User: What surface of the target does this 89-residue minibinder cover?
Target, the BRCT domain of DNA ligase from Azobacteroides pseudotrichonymphae genomovar. CFP2: FIDNKLAGKTFIISGIFRKYSRDKYKELIENNGGKNVSSLSAKTDFILSGVNMGPVKLIKAQRFGIKIISEDEFLKMIE
Starting binder: DDELDEEEREAMKGYSEEQKQAALESNKRQALFHFILMIINDIRHGKISRRRGRRLIRRFKRELRRAKNFRELRRVVIKYLRILKRITQ

Backbone model:
Amino acid sequence: FIDNKLAGKTFIISGIFRKYSRDKYKELIENNGGKNVSSLSAKTDFILSGVNMGPVKLIKAQRFGIKIISEDEFLKMIE
Amino acid sequence: DDELDEEEREAMKGYSEEQKQAALESNKRQALFHFILMIINDIRHGKISRRRGRRLIRRFKRELRRAKNFRELRRVVIKYLRILKRITQ
């Protein structure tokens, strides 16, 4: 069984990462029961942010109160 | 393009030049903050010295300040993440 540590959680991936590719992070999200969504909405749970995340996404995250997490924080969530 | 996805580009078509400049400056601050946190973490784990970390932050900040658009900003970020990856291997 795949661990469901992220079950019911939706993620947007943005920015430039140093540890893994964006595709790998999409895989990690999905393998742990989460969902990678294509558009940010007020219902999005997290932005998984690398350096220099998209400027419009940053503005929307602030407006909607969406939690922004680093790749280190994300990897700790799925340990 | 490679520094902005299509959703970002479409949304920014409605921005004035002042709004685009403010967004650029906001992203520079976010990038600097994120890079500083990476450096602090690498120092804590003994991957780089405090002196080297301070030098990298200073140089990154200087190059960020010079970036005139999102393409240049992305180029600076990629450059410094590659440097950091190489020296912390």
């Amino acid at each position: 069984f795949i661990d469901n540590k992220l079950a019911g959680k939706t993620f947007i991936i943005s920015g430039i990462f140093r540890k893994y590719s964006r595709d790998k992070y999409k895989e990690l999200i999905e393998n742990n029961g989460g969902k990678n969504v294509s558009s940010l909405s007020a219902k999005t749970d997290f932005i998984l942010s690398g350096v220099n995340m998209g400027p419009v996404k940053l503005i929307k995250a602030q407006r909607f109160g969406i939690k922004i997490i680093s790749e280190d924080e994300f990897l700790k969530m799925i340990e | 393009d490679d520094e902005l996805d299509e959703e970002e580009r479409e949304a920014m078509k409605g921005y004035s030049e002042e709004q685009k400049q403010a967004a650029l400056e906001s992203n520079k601050r976010q990038a600097l903050f994120h890079f500083i946190l990476m450096i602090i973490n690498d120092i804590r784990h003994g991957k780089i010295s405090r002196r080297r970390g301070r030098r990298l932050i200073r140089r990154f900040k200087r190059e960020l300040r010079r970036a005139k658009n999102f393409r240049e900003l992305r180029r600076v970020v990629i450059k410094y993440l590659r440097i950091l990856k190489r020296i912390t291997q």

Reply: It covers the target's loop from Gly50 to Gly54, the following helix from Pro55 to Lys60, and a neighboring loop bearing Ile16 and Arg18. The surface mixes hydrophobic side chains, exposed backbone and positive charges. All structures and binding changes here are computed, with no measurement to confirm them. Each round is compared with the working design, the best binder so far.

User: What impact does Ile78→Tyr have on binding strength?

Reply: Predicted strength is essentially unaffected. In the binder's fourth helix, either side chain rests against target Ile16, so the larger ring finds no new partner. Binder Met12 and Met38 also lose contact with target Val56 and Val51, respectively. Ile78 stays.

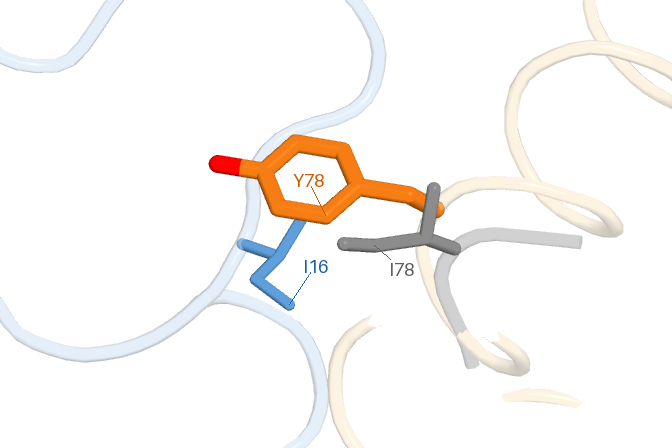
Ile78→Tyr beside target Ile16, with the old side chain gray, the new one orange and target residues blue. Only one of the repeated predictions is pictured each time, with dashes for its possible hydrogen bonds; a bond that most other predictions lack is treated as absent in the text.

User: Good or bad for binding: Asp5→Gln?

Reply: Very bad, by prediction. Asp5, in the binder's opening loop, forms a salt bridge with target Lys57. Neutral glutamine cannot supply that charge pairing, a plausible cause, though the variant has no reliable placement to inspect.

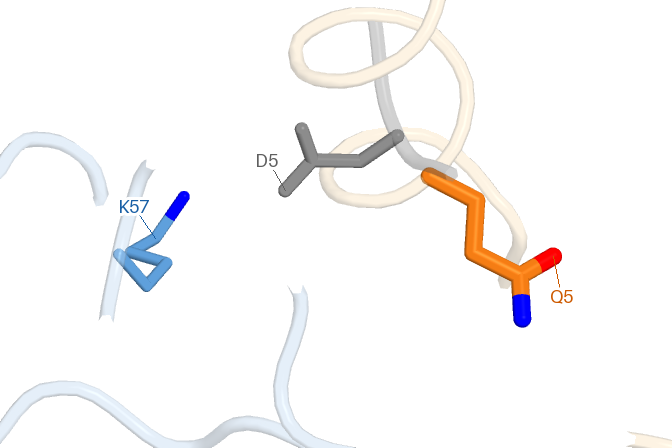
Asp5→Gln with target Lys57.

User: Would the Met38→Gln variant bind more weakly than the working design, or more strongly?

Reply: More weakly, the model suggests. Met38, in the binder's second helix, lies against target Arg18 and Val51. Glutamine only grazes them, and binder His34 loses contact with target Gly50. A polar amide seems a poor replacement for methionine's greasy side chain.

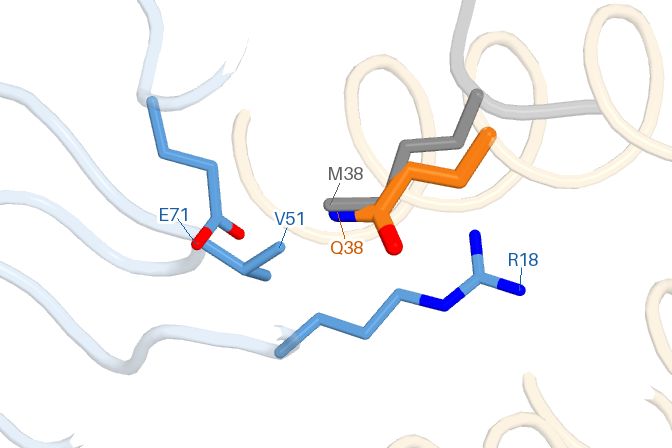
Met38→Gln with target Arg18, Val51 and Glu71.

User: Does Glu7→Met leave the target more firmly bound?

Reply: No, far less firmly in the prediction. Glu7, in the binder's first helix, pairs with target Lys60. Methionine offers length without charge, and the complex no longer takes a dependable arrangement, perhaps for want of that salt bridge.

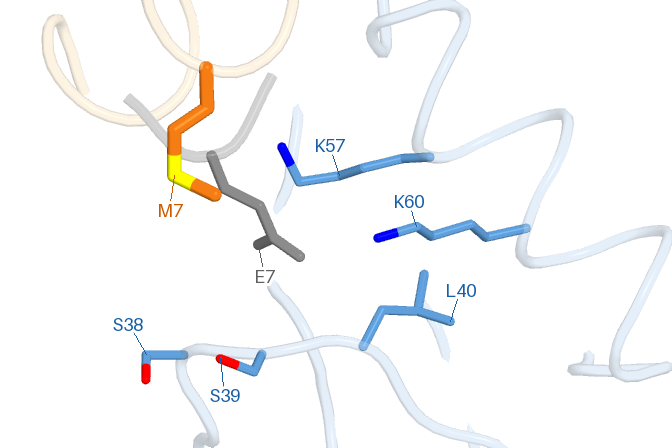
Glu7→Met with target Ser38, Ser39, Leu40, Lys57 and Lys60.

User: Evaluate the effect of Asn27→Leu on affinity.

Reply: Predicted affinity decreases. From the binder's second helix, Asn27 hydrogen-bonds to target Asn52 and the Met53 backbone while touching Pro55. Leucine's side chain cannot make those bonds, which may explain the drop, but its own contacts remain uncertain.

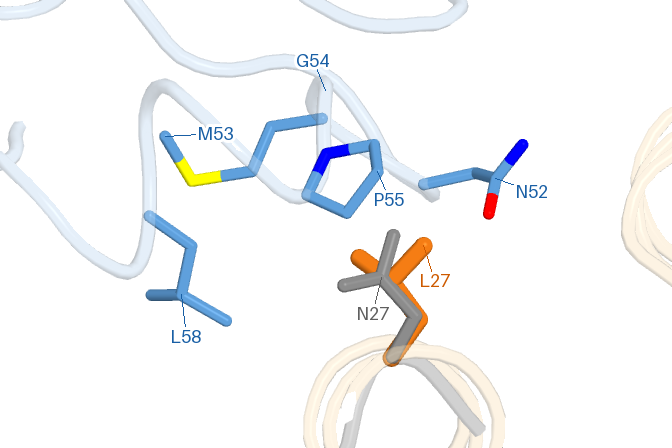
Asn27→Leu with target Asn52, Met53, Gly54, Pro55 and Leu58.

User: Should I expect Glu8→His to boost binding?

Reply: No, expect a steep decline. Glu8, in the binder's first helix, nestles against target Gly54, Pro55 and Val56, hydrogen-bonds to the backbone of Val56 and Lys57, and forms a salt bridge with Lys57. An acid suits the free backbone NH groups at the start of a helix. Histidine probably cannot fill that role, and no convincing bound arrangement emerges.

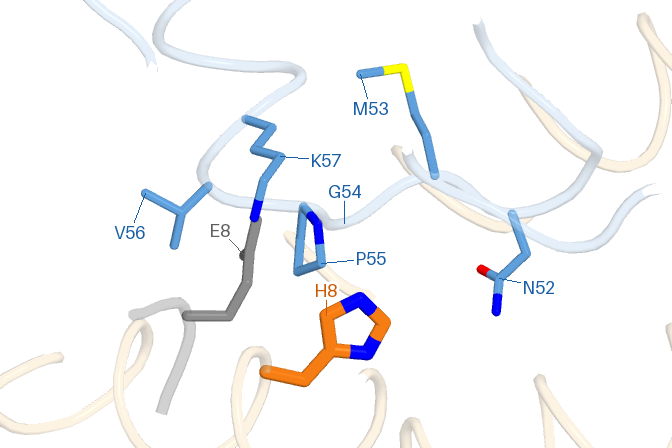
Glu8→His laid onto the earlier design's pose, with target Asn52 through Lys57.

User: How does Arg50→Pro affect binding strength?

Reply: Computed strength stays about level. This position is in the binder's third helix, and neither residue makes lasting contact with the target. Proline can disrupt helices, but no cost shows here. With no gain either, Arg50 stays.

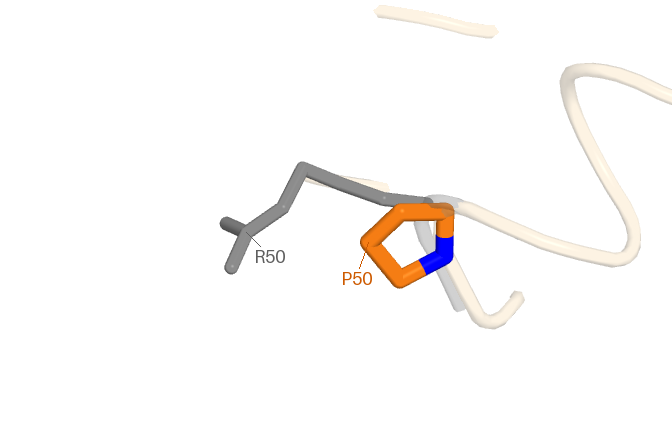
Arg50→Pro, with no target residue close enough to draw.

User: Is Met38→Lys good or bad for binding?

Reply: It is predicted to be very bad. The model cannot place this variant with confidence. Lysine would put a positive charge where methionine meets target Arg18 and Val51, so repulsion from the arginine could explain why it fares worse than glutamine.

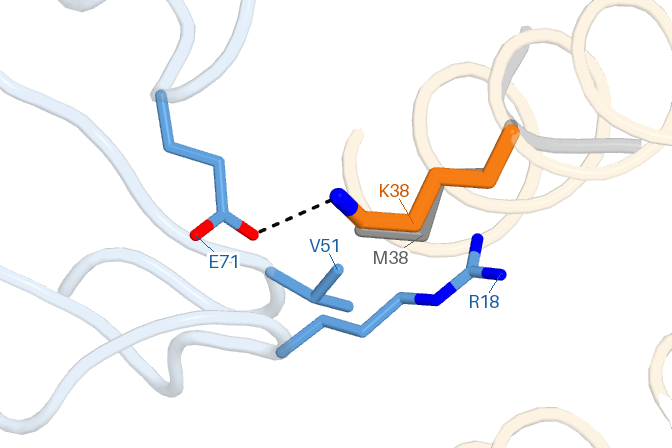
Met38→Lys with target Arg18, Val51 and Glu71.

User: Would Leu84→Gln make binding weaker or stronger?

Reply: Weaker, as modelled. Both residues, in the binder's fourth helix, merely brush target Arg18, so the local contacts don't explain it. The effect may be indirect: binder Asn27 loses its hydrogen bond to target Asn52, and Met38 slips off target Val51.

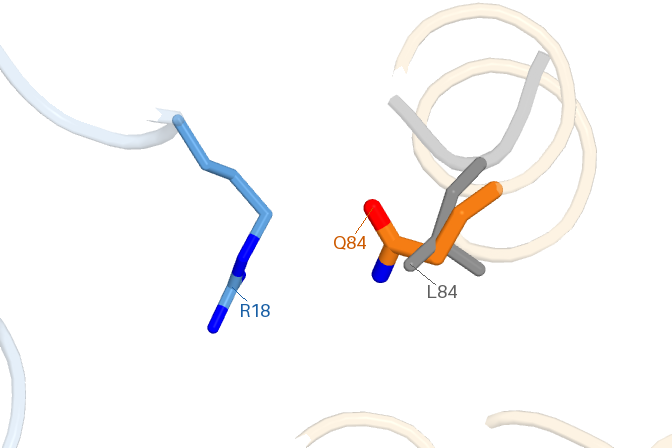
Leu84→Gln with target Arg18.

User: I'm curious whether Ala11→Ser gives a firmer hold on the target.

Reply: No, the predicted hold is looser. Alanine and serine both sit against target Val56 from the binder's first helix, so no lost contact accounts for it. A hydroxyl may be less welcome beside valine, and serine favors helices less.

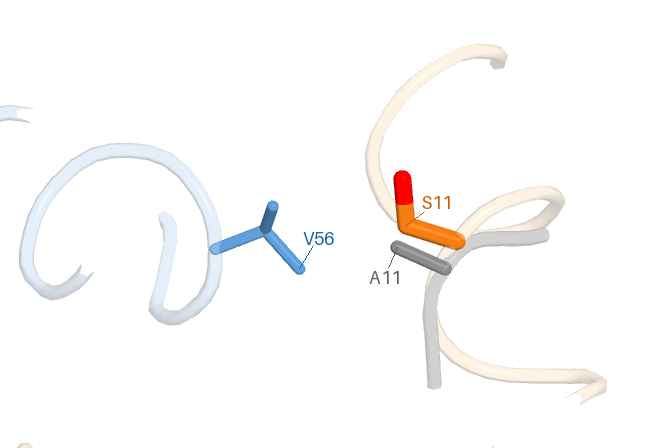
Ala11→Ser with target Val56.

User: What does Glu8→Arg do to affinity?

Reply: Computed affinity falls sharply, and the binder's position becomes uncertain. Arginine reverses the charge facing target Lys57 and cannot accept the backbone hydrogen bonds that glutamate does, which likely undoes this anchor.

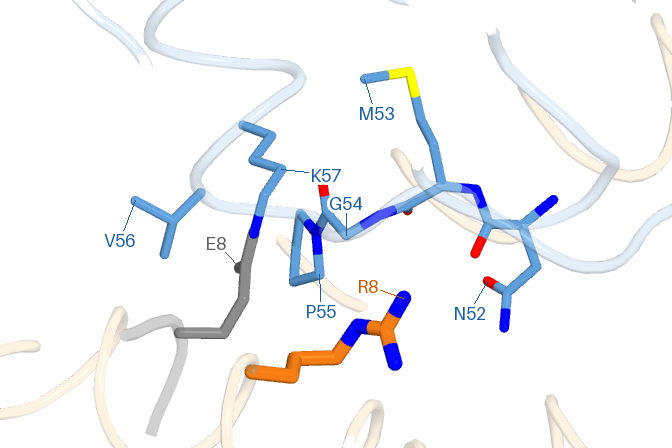
Glu8→Arg laid onto the earlier design's pose, with target Asn52 through Lys57.

User: Is a boost likely from Glu7→Asn?

Reply: No, a decline is expected, though a smaller one than with methionine. Again there is no trustworthy bound structure. Both replacements remove the charge that pairs with target Lys60, suggesting that polarity alone is not enough. The working design is still the starting binder.

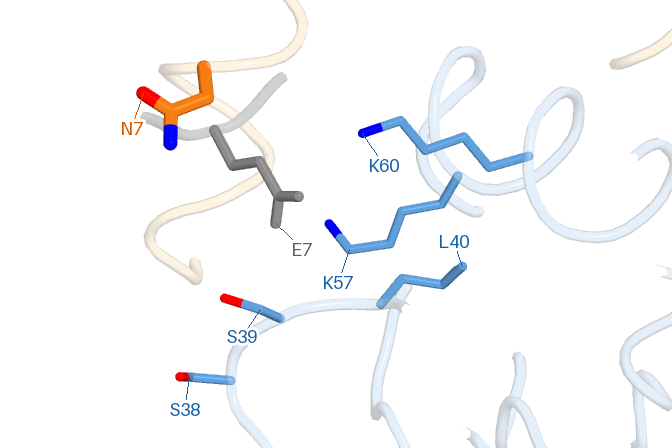
Glu7→Asn with target Ser38, Ser39, Leu40, Lys57 and Lys60.

User: Identify the impact of Ala31→Ser on binding strength.

Reply: Predicted strength increases. Ala31, in the binder's second helix, only skims target Val51 and Asn52. Serine adds a hydrogen bond to the Asn52 backbone, so this hydroxyl, unlike the one at position 11, finds a polar partner. Ser31 enters the working design.

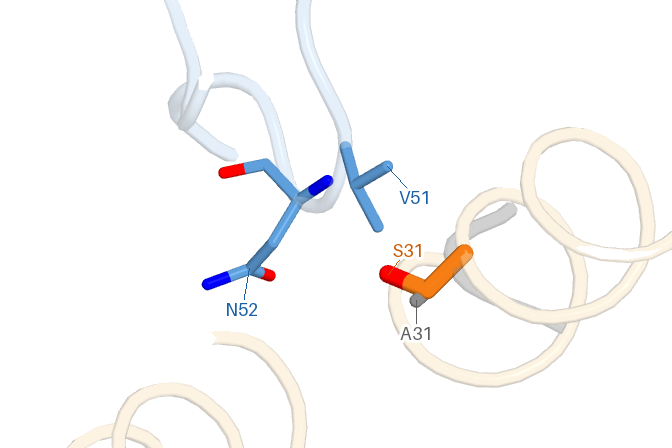
Ala31→Ser with target Val51 and Asn52.

User: Good or bad for binding: Glu8→Phe?

Reply: Very bad, the prediction says, with no well-defined complex. Phenylalanine can neither pair with target Lys57 nor hydrogen-bond to the nearby backbone. Like histidine and arginine, it lacks the carboxylate that this site appears to need.

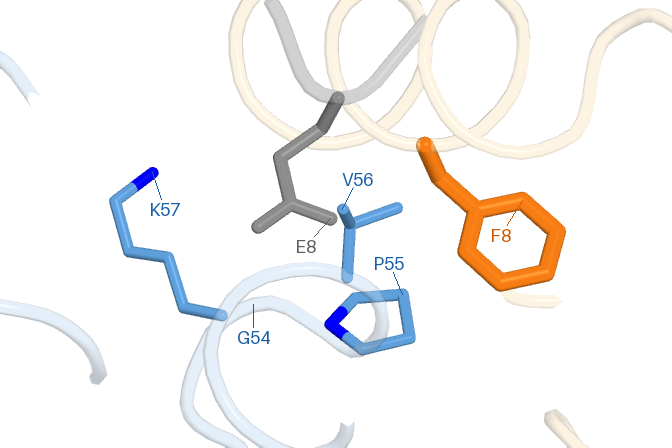
Glu8→Phe laid onto the earlier design's pose, with target Gly54, Pro55, Val56 and Lys57.

User: With Ser31 in place, would Asn27→Leu bind more weakly or more strongly?

Reply: More weakly again, by prediction. This time the contacts are clear: leucine leans on target Asn52, Met53 and Pro55 but forfeits both hydrogen bonds, and binder Leu73 loses touch with Asn52. Packing apparently does not make up for the polar bonds, so Asn27 stays.

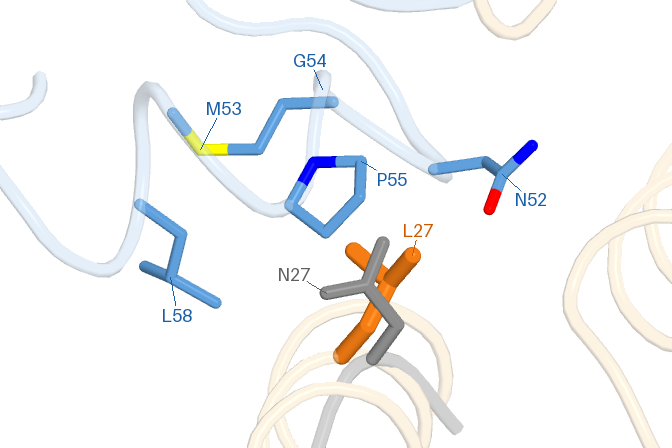
Asn27→Leu with target Asn52, Met53, Gly54, Pro55 and Leu58.

User: Does Asn27→Gln hold the target more firmly than the working design does?

Reply: Yes, more firmly in the model. Glutamine keeps asparagine's hydrogen bonds and its contact with target Pro55, and adds both packing against Asn52 and a bond to its backbone. The same amide with longer reach seems to fit this loop better.

Nearby, binder Gln30 gains bonds to the backbone of target Gly50 and Met53, and binder Ala23 meets Pro55. Binder Met38, Phe70 and Leu73 lose contact with Val51, Pro55 and Asn52, respectively. Gln27 is carried forward.

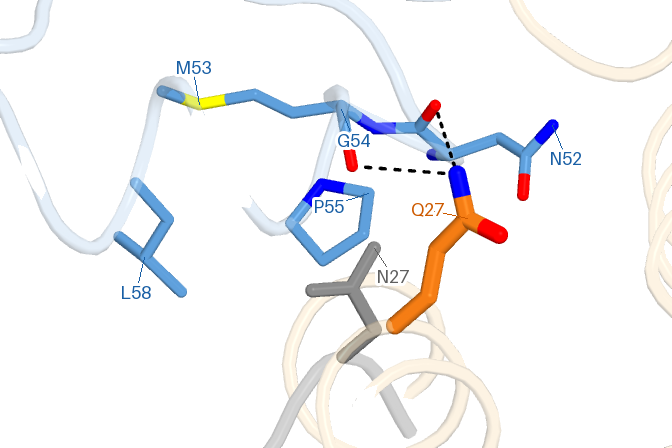
Asn27→Gln with target Asn52, Met53, Gly54, Pro55 and Leu58.

User: Evaluate the effect of Ser26→Leu on affinity.

Reply: Predicted affinity increases. Ser26, in the binder's second helix, hardly reaches target Leu58, whereas leucine settles against Pro55, Leu58 and Ile59. Covering that hydrophobic patch probably supplies the gain, and Leu26 is kept.

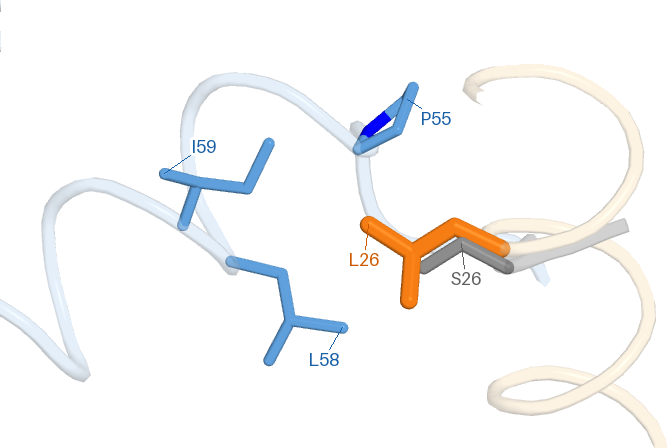
Ser26→Leu with target Pro55, Leu58 and Ile59.

User: Which design comes out best overall?

Reply: The one combining Ala31→Ser, Asn27→Gln and Ser26→Leu. It is predicted to bind far better than the starting binder, with a confidently modelled interface.
Final binder: DDELDEEEREAMKGYSEEQKQAALELQKRQSLFHFILMIINDIRHGKISRRRGRRLIRRFKRELRRAKNFRELRRVVIKYLRILKRITQ

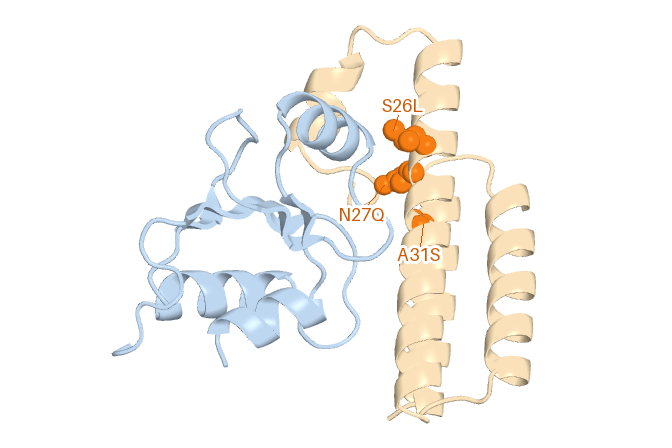
The whole final complex, with the target pale blue, the binder pale orange and side chains that differ from the start as orange spheres.

User: What does this target want from a binder?

Reply: The predictions favor acids at binder positions 5, 7 and 8, facing target Lys57 and Lys60, with Glu8 also bonding to the start of the target's helix. Along the target's loop from Gly50 to Met53, they favor hydrogen-bonding side chains of suitable reach: Gln27 and Ser31, alongside the unvaried Gln30.

Nonpolar side chains suit the hydrophobic spots: Leu26 on target Pro55, Leu58 and Ile59, Ala11 on Val56, and Met38 against Arg18. Binder Val77, Ile78 and Leu81 cover target Ile16, where tyrosine at 78 adds nothing. Binder His34 on target Gly50 and Val51, Met12 on Val56, and the salt bridge from Asp42 to Arg18 persist but are untested.

The predictions argue against removing the acids at 5, 7 and 8, trading the amide at 27 for leucine, putting polar residues at 11, 38 or 84, and especially placing a positive charge at 8 or 38.